Student: The target is PhnG, a phosphonate C-P lyase system protein from Alicyclobacillus: MDTRQRTKILSEISLRELQPWMVQVKRMADIQVIKPPQMGLVMMRAKESVEQEVFNAGEVLVSECAVMVDGQLGYGVITEKDLERVHALAVLDAIFHANNSKWEALQKELDAWLLEQEGQQDESWRRDFAKIQRSLVNFDLLEEVDND

The starting nanobody, numbered sequentially like the target, is: QVQLVESGGGLVQAGDSLRLSCAASGRNLSNSFGGWFRQALGKEREFVAVIDGSDGSTYYTDSVKGRFTISRDNAKNTVYLQMNSLKPEDTAVYYCARWGPEYDEETGTPSPYNYWGQGTQVTVSS

Modelled complex:
Amino acid sequence: MDTRQRTKILSEISLRELQPWMVQVKRMADIQVIKPPQMGLVMMRAKESVEQEVFNAGEVLVSECAVMVDGQLGYGVITEKDLERVHALAVLDAIFHANNSKWEALQKELDAWLLEQEGQQDESWRRDFAKIQRSLVNFDLLEEVDND
Amino acid sequence: QVQLVESGGGLVQAGDSLRLSCAASGRNLSNSFGGWFRQALGKEREFVAVIDGSDGSTYYTDSVKGRFTISRDNAKNTVYLQMNSLKPEDTAVYYCARWGPEYDEETGTPSPYNYWGQGTQVTVSS
């Protein structure tokens, strides 16, 4: 699984879902904060169609964090204001890039878990699409919002 | 592909100065983080100094504060570590790293990256 696929899956994963993984990492190594969780800006780059040259198209407000775990760098970045979640993402990024055999089992478990999350996200999209189609044909079947 | 090449390491005496350089190639990393990490024989790799390419903020581990200075030259796509008042305890392999967000045009979201150099040996004799 590459970084782009991981980033897409992780963008829809909550802090609560990440916490069990954070517990496992903390048992195996110390987490050193390099850049504390904070708000920042990321340059949006675009390629213009005539010369195929990259140019600055604007800036996006993000949460960001950088950590070191067992000698491996991790960087977290998300478009939401969520400093706890971006810290967790930075830690997982360090684990995904670790070259030490100590981390191989956890990396395999994380990749398998992310593939399961991707499948659930795809099923959720199919369910939402079906509800939209049903809504367009029969508006009386909408469920009430449940606060539980 | 992005490559980071460290230079400027060597054998020096306690109290001497050295300047390490980390040149990046294959991609412009001017707004990324740049950092120096070190690993002494038989020890875990540790953070030494970091510079945030976006605003120039710097961070140092306590043992090097006041002695080491991290800086950058965006025109040369290069990050530096000026090491003054060197001590035998500073003996290690020094690694350069560059990391940060990149914007993925296809997904419309930022994504993390990191790159590491091969390392350069610094040896400080008493």
């Amino acid at each position: 699984m590459d970084t782009r696929q991981r980033t897409k899956i992780l963008s829809e994963i909550s802090l609560r879902e990440l916490q069990p993984w954070m517990v496992q990492v903390k048992r195996m190594a110390d987490i050193q904060v390099i850049k504390p969780p904070q708000m920042g800006l990321v340059m949006m780059r675009a390629k213009e169609s005539v010369e195929q040259e990259v140019f600055n198209a604007g800036e996006v407000l993000v949460s960001e964090c950088a950590v070191m775990v067992d000698g491996q760098l991790g960087y977290g970045v998300i478009t939401e204001k969520d400093l706890e979640r971006v810290h967790a993402l930075a830690v997982l990024d360090a684990i995904f890039h670790a070259n030490n055999s100590k981390w191989e089992a956890l990396q395999k478990e994380l990749d398998a878990w992310l593939l399961e999350q991707e499948g659930q996200q795809d099923e959720s999209w199919r369910r939402d699409f079906a509800k939209i189609q049903r809504s367009l044909v029969n508006f009386d079947l909408l469920e009430e919002v449940d606060n539980d | 592909q992005v490559q980071l090449v460290e230079s400027g390491g060597g054998l020096v005496q306690a109290g001497d100065s050295l300047r390490l350089s980390c040149a990046a190639s294959g991609r412009n990393l001017s707004n990324s983080f740049g950092g120096w990490f070190r690993q002494a024989l038989g020890k875990e790799r540790e953070f030494v100094a970091v510079i945030d390419g976006s605003d120039g903020s710097t961070y140092y581990t306590d043992s090097v504060k006041g002695r080491f200075t991290i800086s950058r030259d965006n025109a040369k796509n290069t990050v530096y570590l000026q090491m003054n008042s060197l001590k035998p305890e500073d003996t290690a392999v020094y690694y350069c790293a560059r990391w940060g967000p990149e914007y993925d045009e296809e997904t419309g979201t930022p994504s993390p990256y990191n790159y590491w150099g091969q390392g350069t040996q610094v040896t400080v004799s008493s």

Tutor: All structures and binding effects here are inferred by computation rather than measured.

Student: For the first trial, what do the binder mutations P101L+P110F+S111L do to binding?

Tutor: Reduced binding is predicted, so the starting design stays. In CDR3, L101 keeps target Y75 and V77 but loses V42, while F110 trades target V77 and T79 for V42 and V60. L111 loses serine's hydrogen bond to target T7. No single mutation can be blamed.

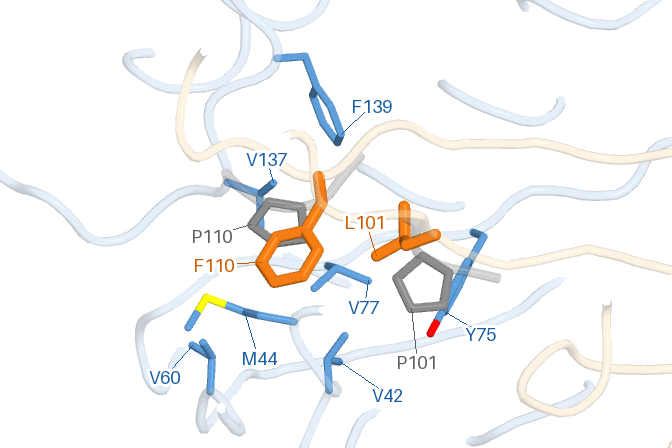
P110F and P101L near target V42, V60, Y75 and V77, with old side chains gray, new ones orange and target residues blue. Throughout, dashed lines are the polar contacts of just the one model drawn; only those that persist from model to model count as bonds in the text.

Student: S111Q: good idea or bad idea?

Tutor: Good idea; predicted affinity rises, and S111Q is carried forward. Serine's hydrogen bond to target T7 gives way to packing against both T3 and T7. Glutamine's longer reach may suit this helix.

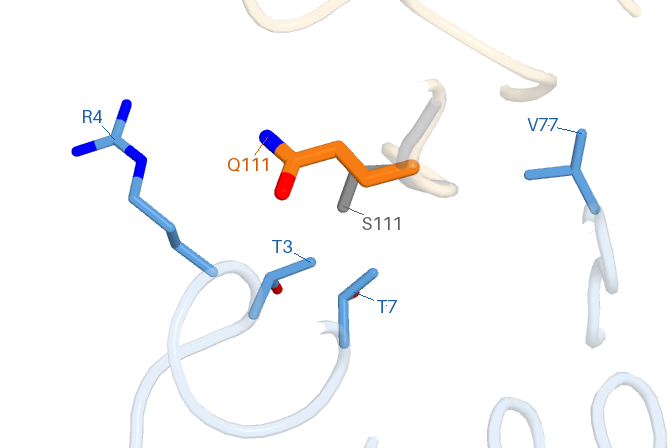
S111Q beside target T3, R4 and T7.

Student: Would D52L strengthen the grip?

Tutor: No, the modelled grip is weaker than in the best design so far. In CDR2, D52 forms a salt bridge with target K35. Leucine still touches that lysine but cannot pair with its charge, which probably explains the loss.

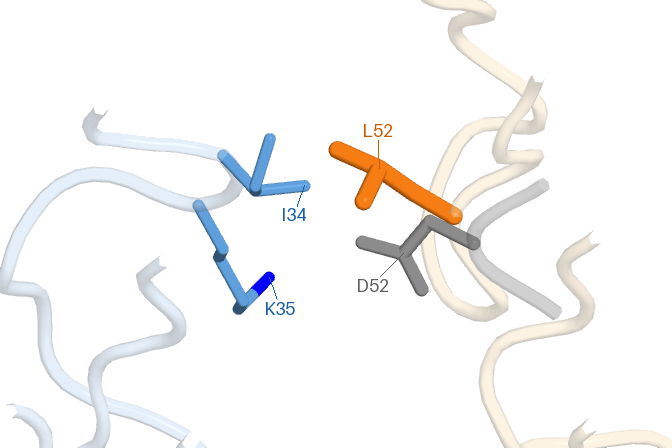
D52L beside target I34 and K35.

Student: Does R27K+Y103R+P112T raise, lower or preserve binding?

Tutor: It lowers predicted binding. In CDR1, K27 eases a close approach to the like charge of target R45. However, R103 keeps target M44 while losing the backbone hydrogen bond to R45, and T112 keeps target Y75 while losing D93. Those losses may outweigh the relief.

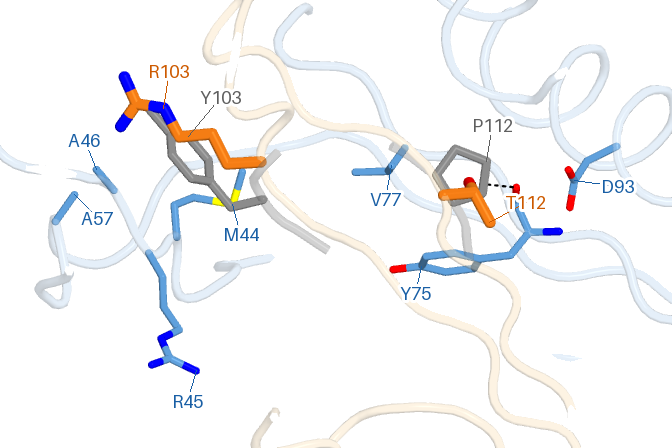
P112T and Y103R with target M44, R45, Y75 and D93.

Student: Might Y103F+E105S+P112K bind more poorly?

Tutor: Yes, poorer binding is expected. K112 gains a salt bridge to target D93 and a hydrogen bond to the Y75 backbone, and F103 adds target V60. But binder positions 103 and 105 both let go of target R45, which may cost more.

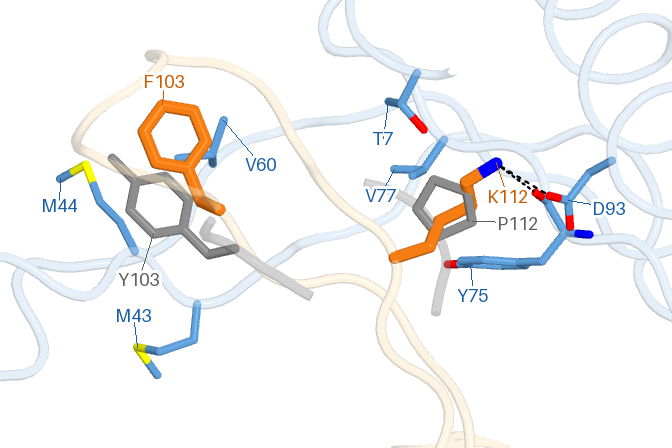
P112K and Y103F with target M44, V60, Y75 and D93.

Student: Summarise the effect of S54T+P101L.

Tutor: Greatly reduced binding is predicted, with a shifted pose. In CDR2, T54 loses serine's hydrogen bond to target K35. L101 leaves target Y75 for M44 and the R45 backbone, while binder P110 comes away from target V42, V77 and T79. The rigid proline at 101 may help position CDR3, though this trial doesn't isolate it.

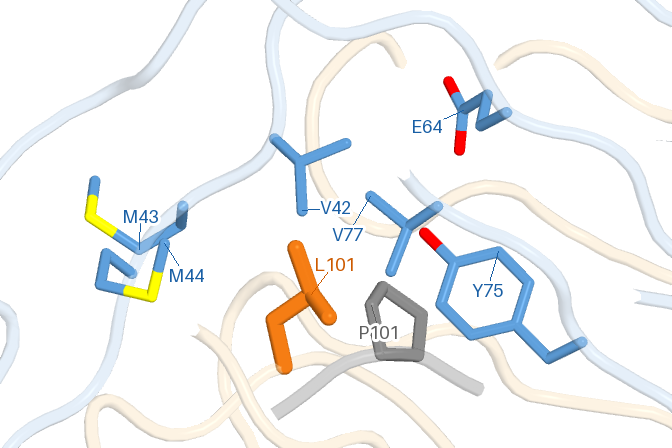
P101L among target V42, M44, Y75 and V77.

Student: Is Q111M a good or bad idea?

Tutor: Neither, really. Predicted binding holds steady, so Q111 stays. Methionine keeps target T3 and T7 and adds R4, suggesting that packing on this helix doesn't require an amide.

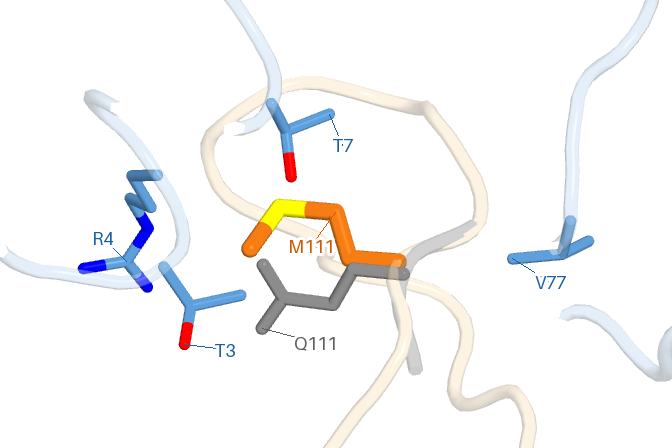
Q111M beside target T3, R4 and T7.

Student: Would P101E+P112S tighten the hold?

Tutor: No, the predicted hold is far weaker, and the binder settles in a different position. E101 loses proline's contacts with target V42, Y75 and V77, and S112 trades target Y75 and D93 for a hydrogen bond to H97. A charge probably suits that hydrophobic patch poorly, and removing both prolines may loosen CDR3.

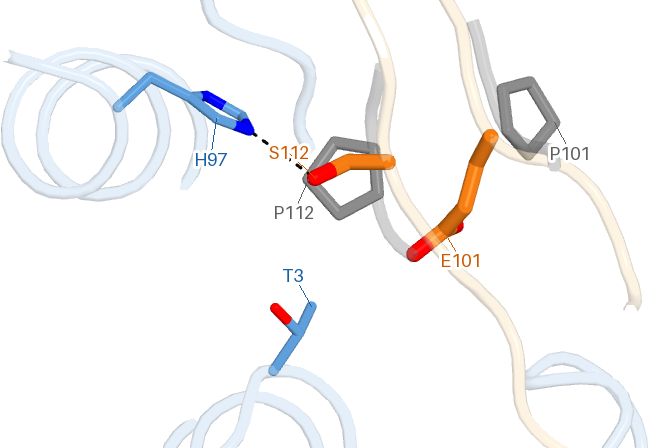
P112S and P101E with target T3 and H97, the old binder laid onto the new pose.

Student: Does F33Y raise, lower or preserve binding?

Tutor: It preserves computed binding, and F33 remains. This CDR1 phenylalanine lies against target I34, K35, A66 and Y75. Tyrosine adds hydrogen bonds to K35 and E64 but gives up I34 and A66, apparently an even trade.

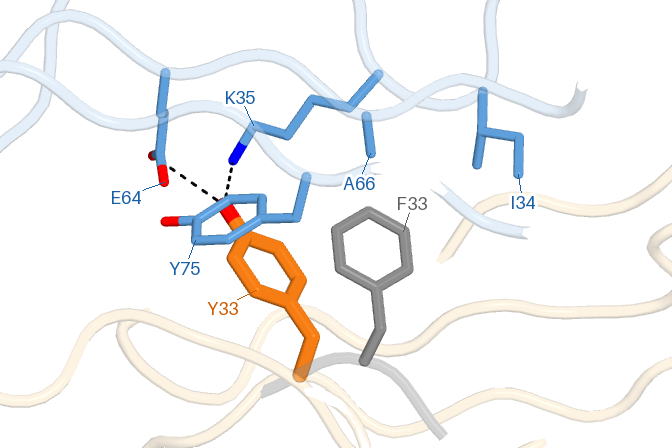
F33Y among target I34, K35, E64, A66 and Y75.

Student: Might W99Y+G100V bind more poorly?

Tutor: No, predicted binding is similar, and neither mutation is kept. In CDR3, the smaller ring at 99 holds target L73 but loses Y75, and V100 finds no lasting partner. A new salt bridge from binder E102 to target R45 may compensate.

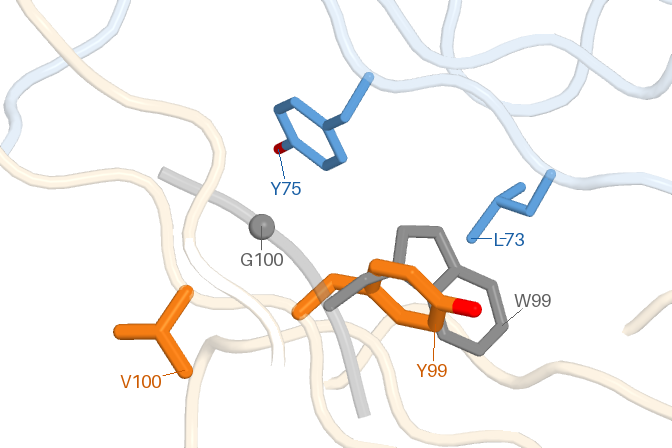
W99Y and G100V near target L73 and Y75.

Student: What is the consequence of Y59L+D104R+E105I?

Tutor: Enhanced binding is expected, and all three are carried forward. In CDR2, L59 loses a hydrogen bond to the target I34 backbone but rests against Q32 and I34. R104 abandons aspartate's salt bridge with target R4 and lies against target R45, despite their like charges.

Where E105 touched that arginine, I105 makes a backbone hydrogen bond with it and contacts target M44 and A46. Binder Y103 also pairs with the target R45 backbone. Backbone pairing flanked by hydrophobic packing plausibly helps, but the credit can't be divided.

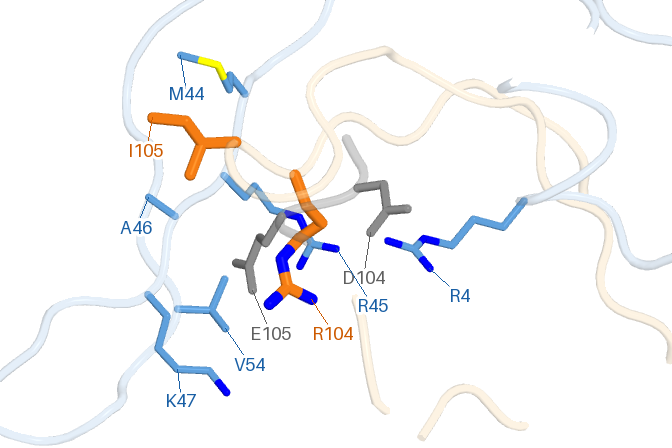
E105I and D104R with target R4, M44, R45 and A46.

Student: W99Y+G100Y: good idea or bad?

Tutor: Bad idea; predicted binding drops sharply. Y99 touches target L73, as tryptophan does, Y100 only grazes target M43, and binder P112 loses target D93. These contacts don't explain so large a drop. Since W99Y is tolerated alongside valine in the earlier design, a bulky ring at 100 may strain the loop.

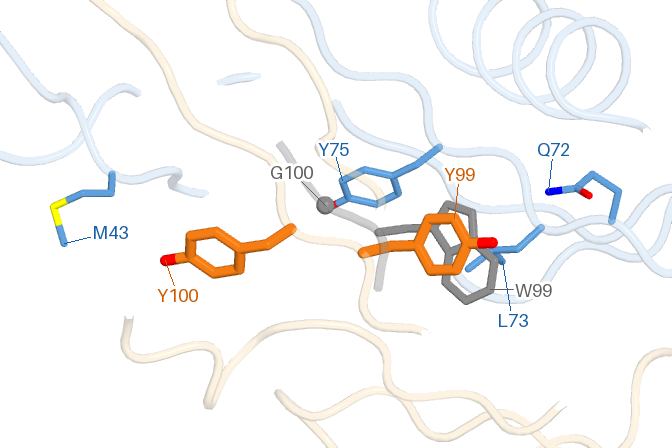
W99Y and G100Y near target M43, L73 and Y75.

Student: Would Y103I strengthen the grip?

Tutor: No, it weakens the predicted grip. Isoleucine retains target M44, V60 and the backbone bond with R45, and even adds V42. The contacts offer no clear reason, though tyrosine's broad ring may cover this surface better.

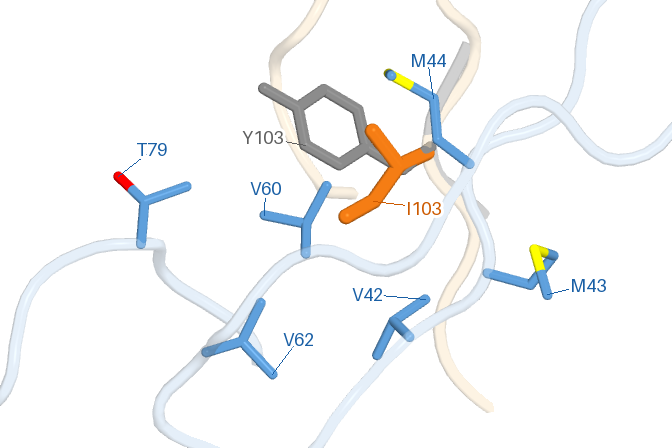
Y103I among target V42, M44 and V60.

Student: Does F33D+T109Y raise, lower or preserve binding?

Tutor: It raises modelled binding, and both are kept. D33 exchanges most of phenylalanine's packing for a salt bridge with target K35, although it sits near the negative E64. In CDR3, T109 scarcely reaches target T7, whereas tyrosine lies against T7 and K8. Binder framework R45 also gains a hydrogen bond to the target G71 backbone. Either mutation, or both, could be responsible.

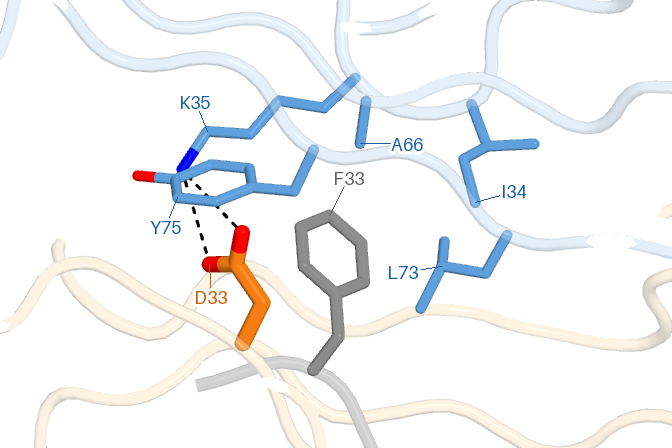
F33D beside target I34, K35, A66 and Y75.

Student: Might Y109G+Q111V+N114H bind more poorly?

Tutor: No, similar binding is expected, and these aren't adopted. G109 loses target T7 and K8, and V111 gives up a hydrogen bond to T7 while adding T3. H114 swaps a hydrogen bond to target H97 for one to D93, and nestles against L73 and H97. Gains and losses may cancel.

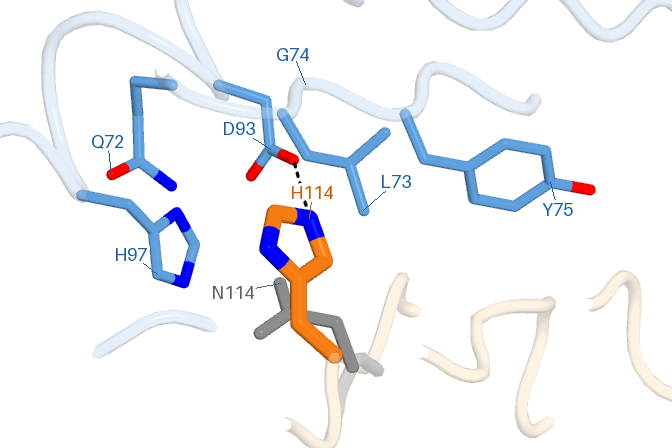
N114H near target L73, D93 and H97.

Student: Summarise what L59I+P101M does.

Tutor: It reduces computed binding. M101 keeps proline's target partners and adds V62, but I59 hardly reaches target I34, and binder F37 and W99 lose I34 too. Looser packing there, or a more flexible CDR3, could be the cause.

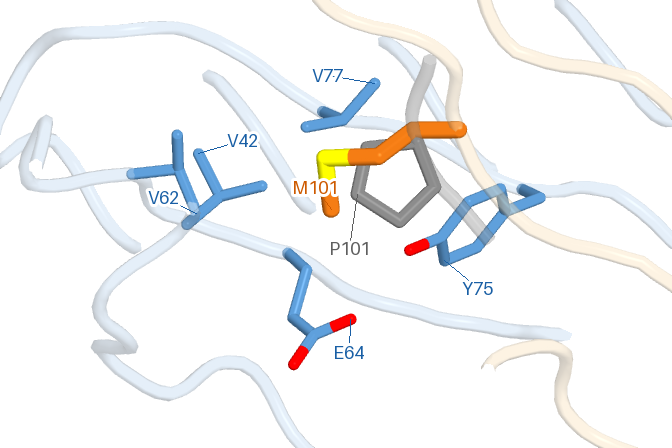
P101M among target V42, V62, Y75 and V77.

Student: Is I105L+E106R a good or bad idea?

Tutor: Neither, really. Predicted binding holds steady, and the mutations aren't kept. L105 reproduces isoleucine's contacts with target M44, A46 and the R45 backbone, so either hydrophobic shape seems to fit. Binder position 106 makes little contact whichever charge it carries.

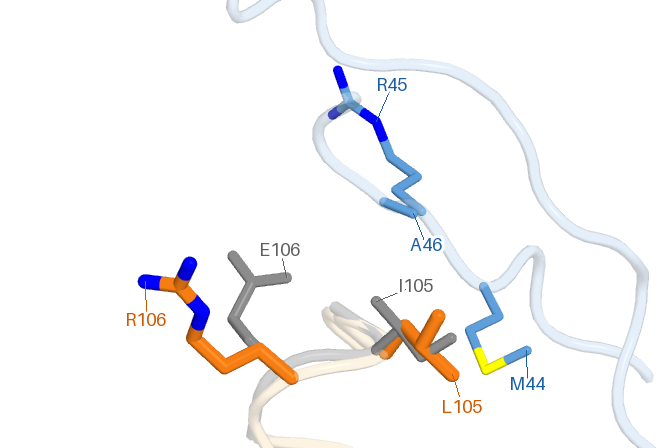
I105L and E106R beside target M44, R45 and A46.

Student: Which design is best overall?

Tutor: The one carrying F33D+Y59L+D104R+E105I+T109Y+S111Q. It is predicted to bind far better than the start, with a confidently modelled interface: QVQLVESGGGLVQAGDSLRLSCAASGRNLSNSDGGWFRQALGKEREFVAVIDGSDGSTLYTDSVKGRFTISRDNAKNTVYLQMNSLKPEDTAVYYCARWGPEYRIETGYPQPYNYWGQGTQVTVSS

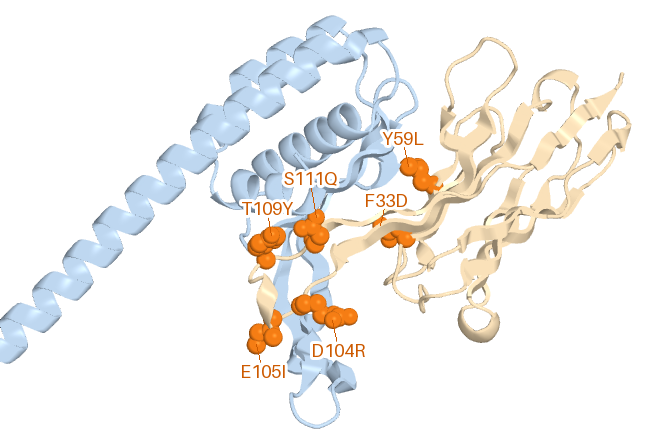
The whole final complex, with the target pale blue, the binder pale orange and side chains that differ from the start as orange spheres.

Student: What does this target want from a binder?

Tutor: The predictions favor a CDR3 spread over the target's hydrophobic strand residues: W99 on L73 and Y75, prolines at 101, 110 and 112 around V77, tyrosine at 103 on M44 and V60, and isoleucine or leucine at 105 on M44 and A46. Positions 103 and 105 also pair with the target R45 backbone, while glutamine or methionine at 111 reaches the helix at target T7.

Outside CDR3, they favor aspartate facing target K35, most clearly at binder position 52 and possibly at 33, with hydrophobic F37, F47, V50 and L59 surrounding target I34.

They disfavor leucine at 52 and isoleucine at 103. Combinations that replace P101 or P112, or put tyrosine at 100, also fare worse in prediction, even when they add contacts.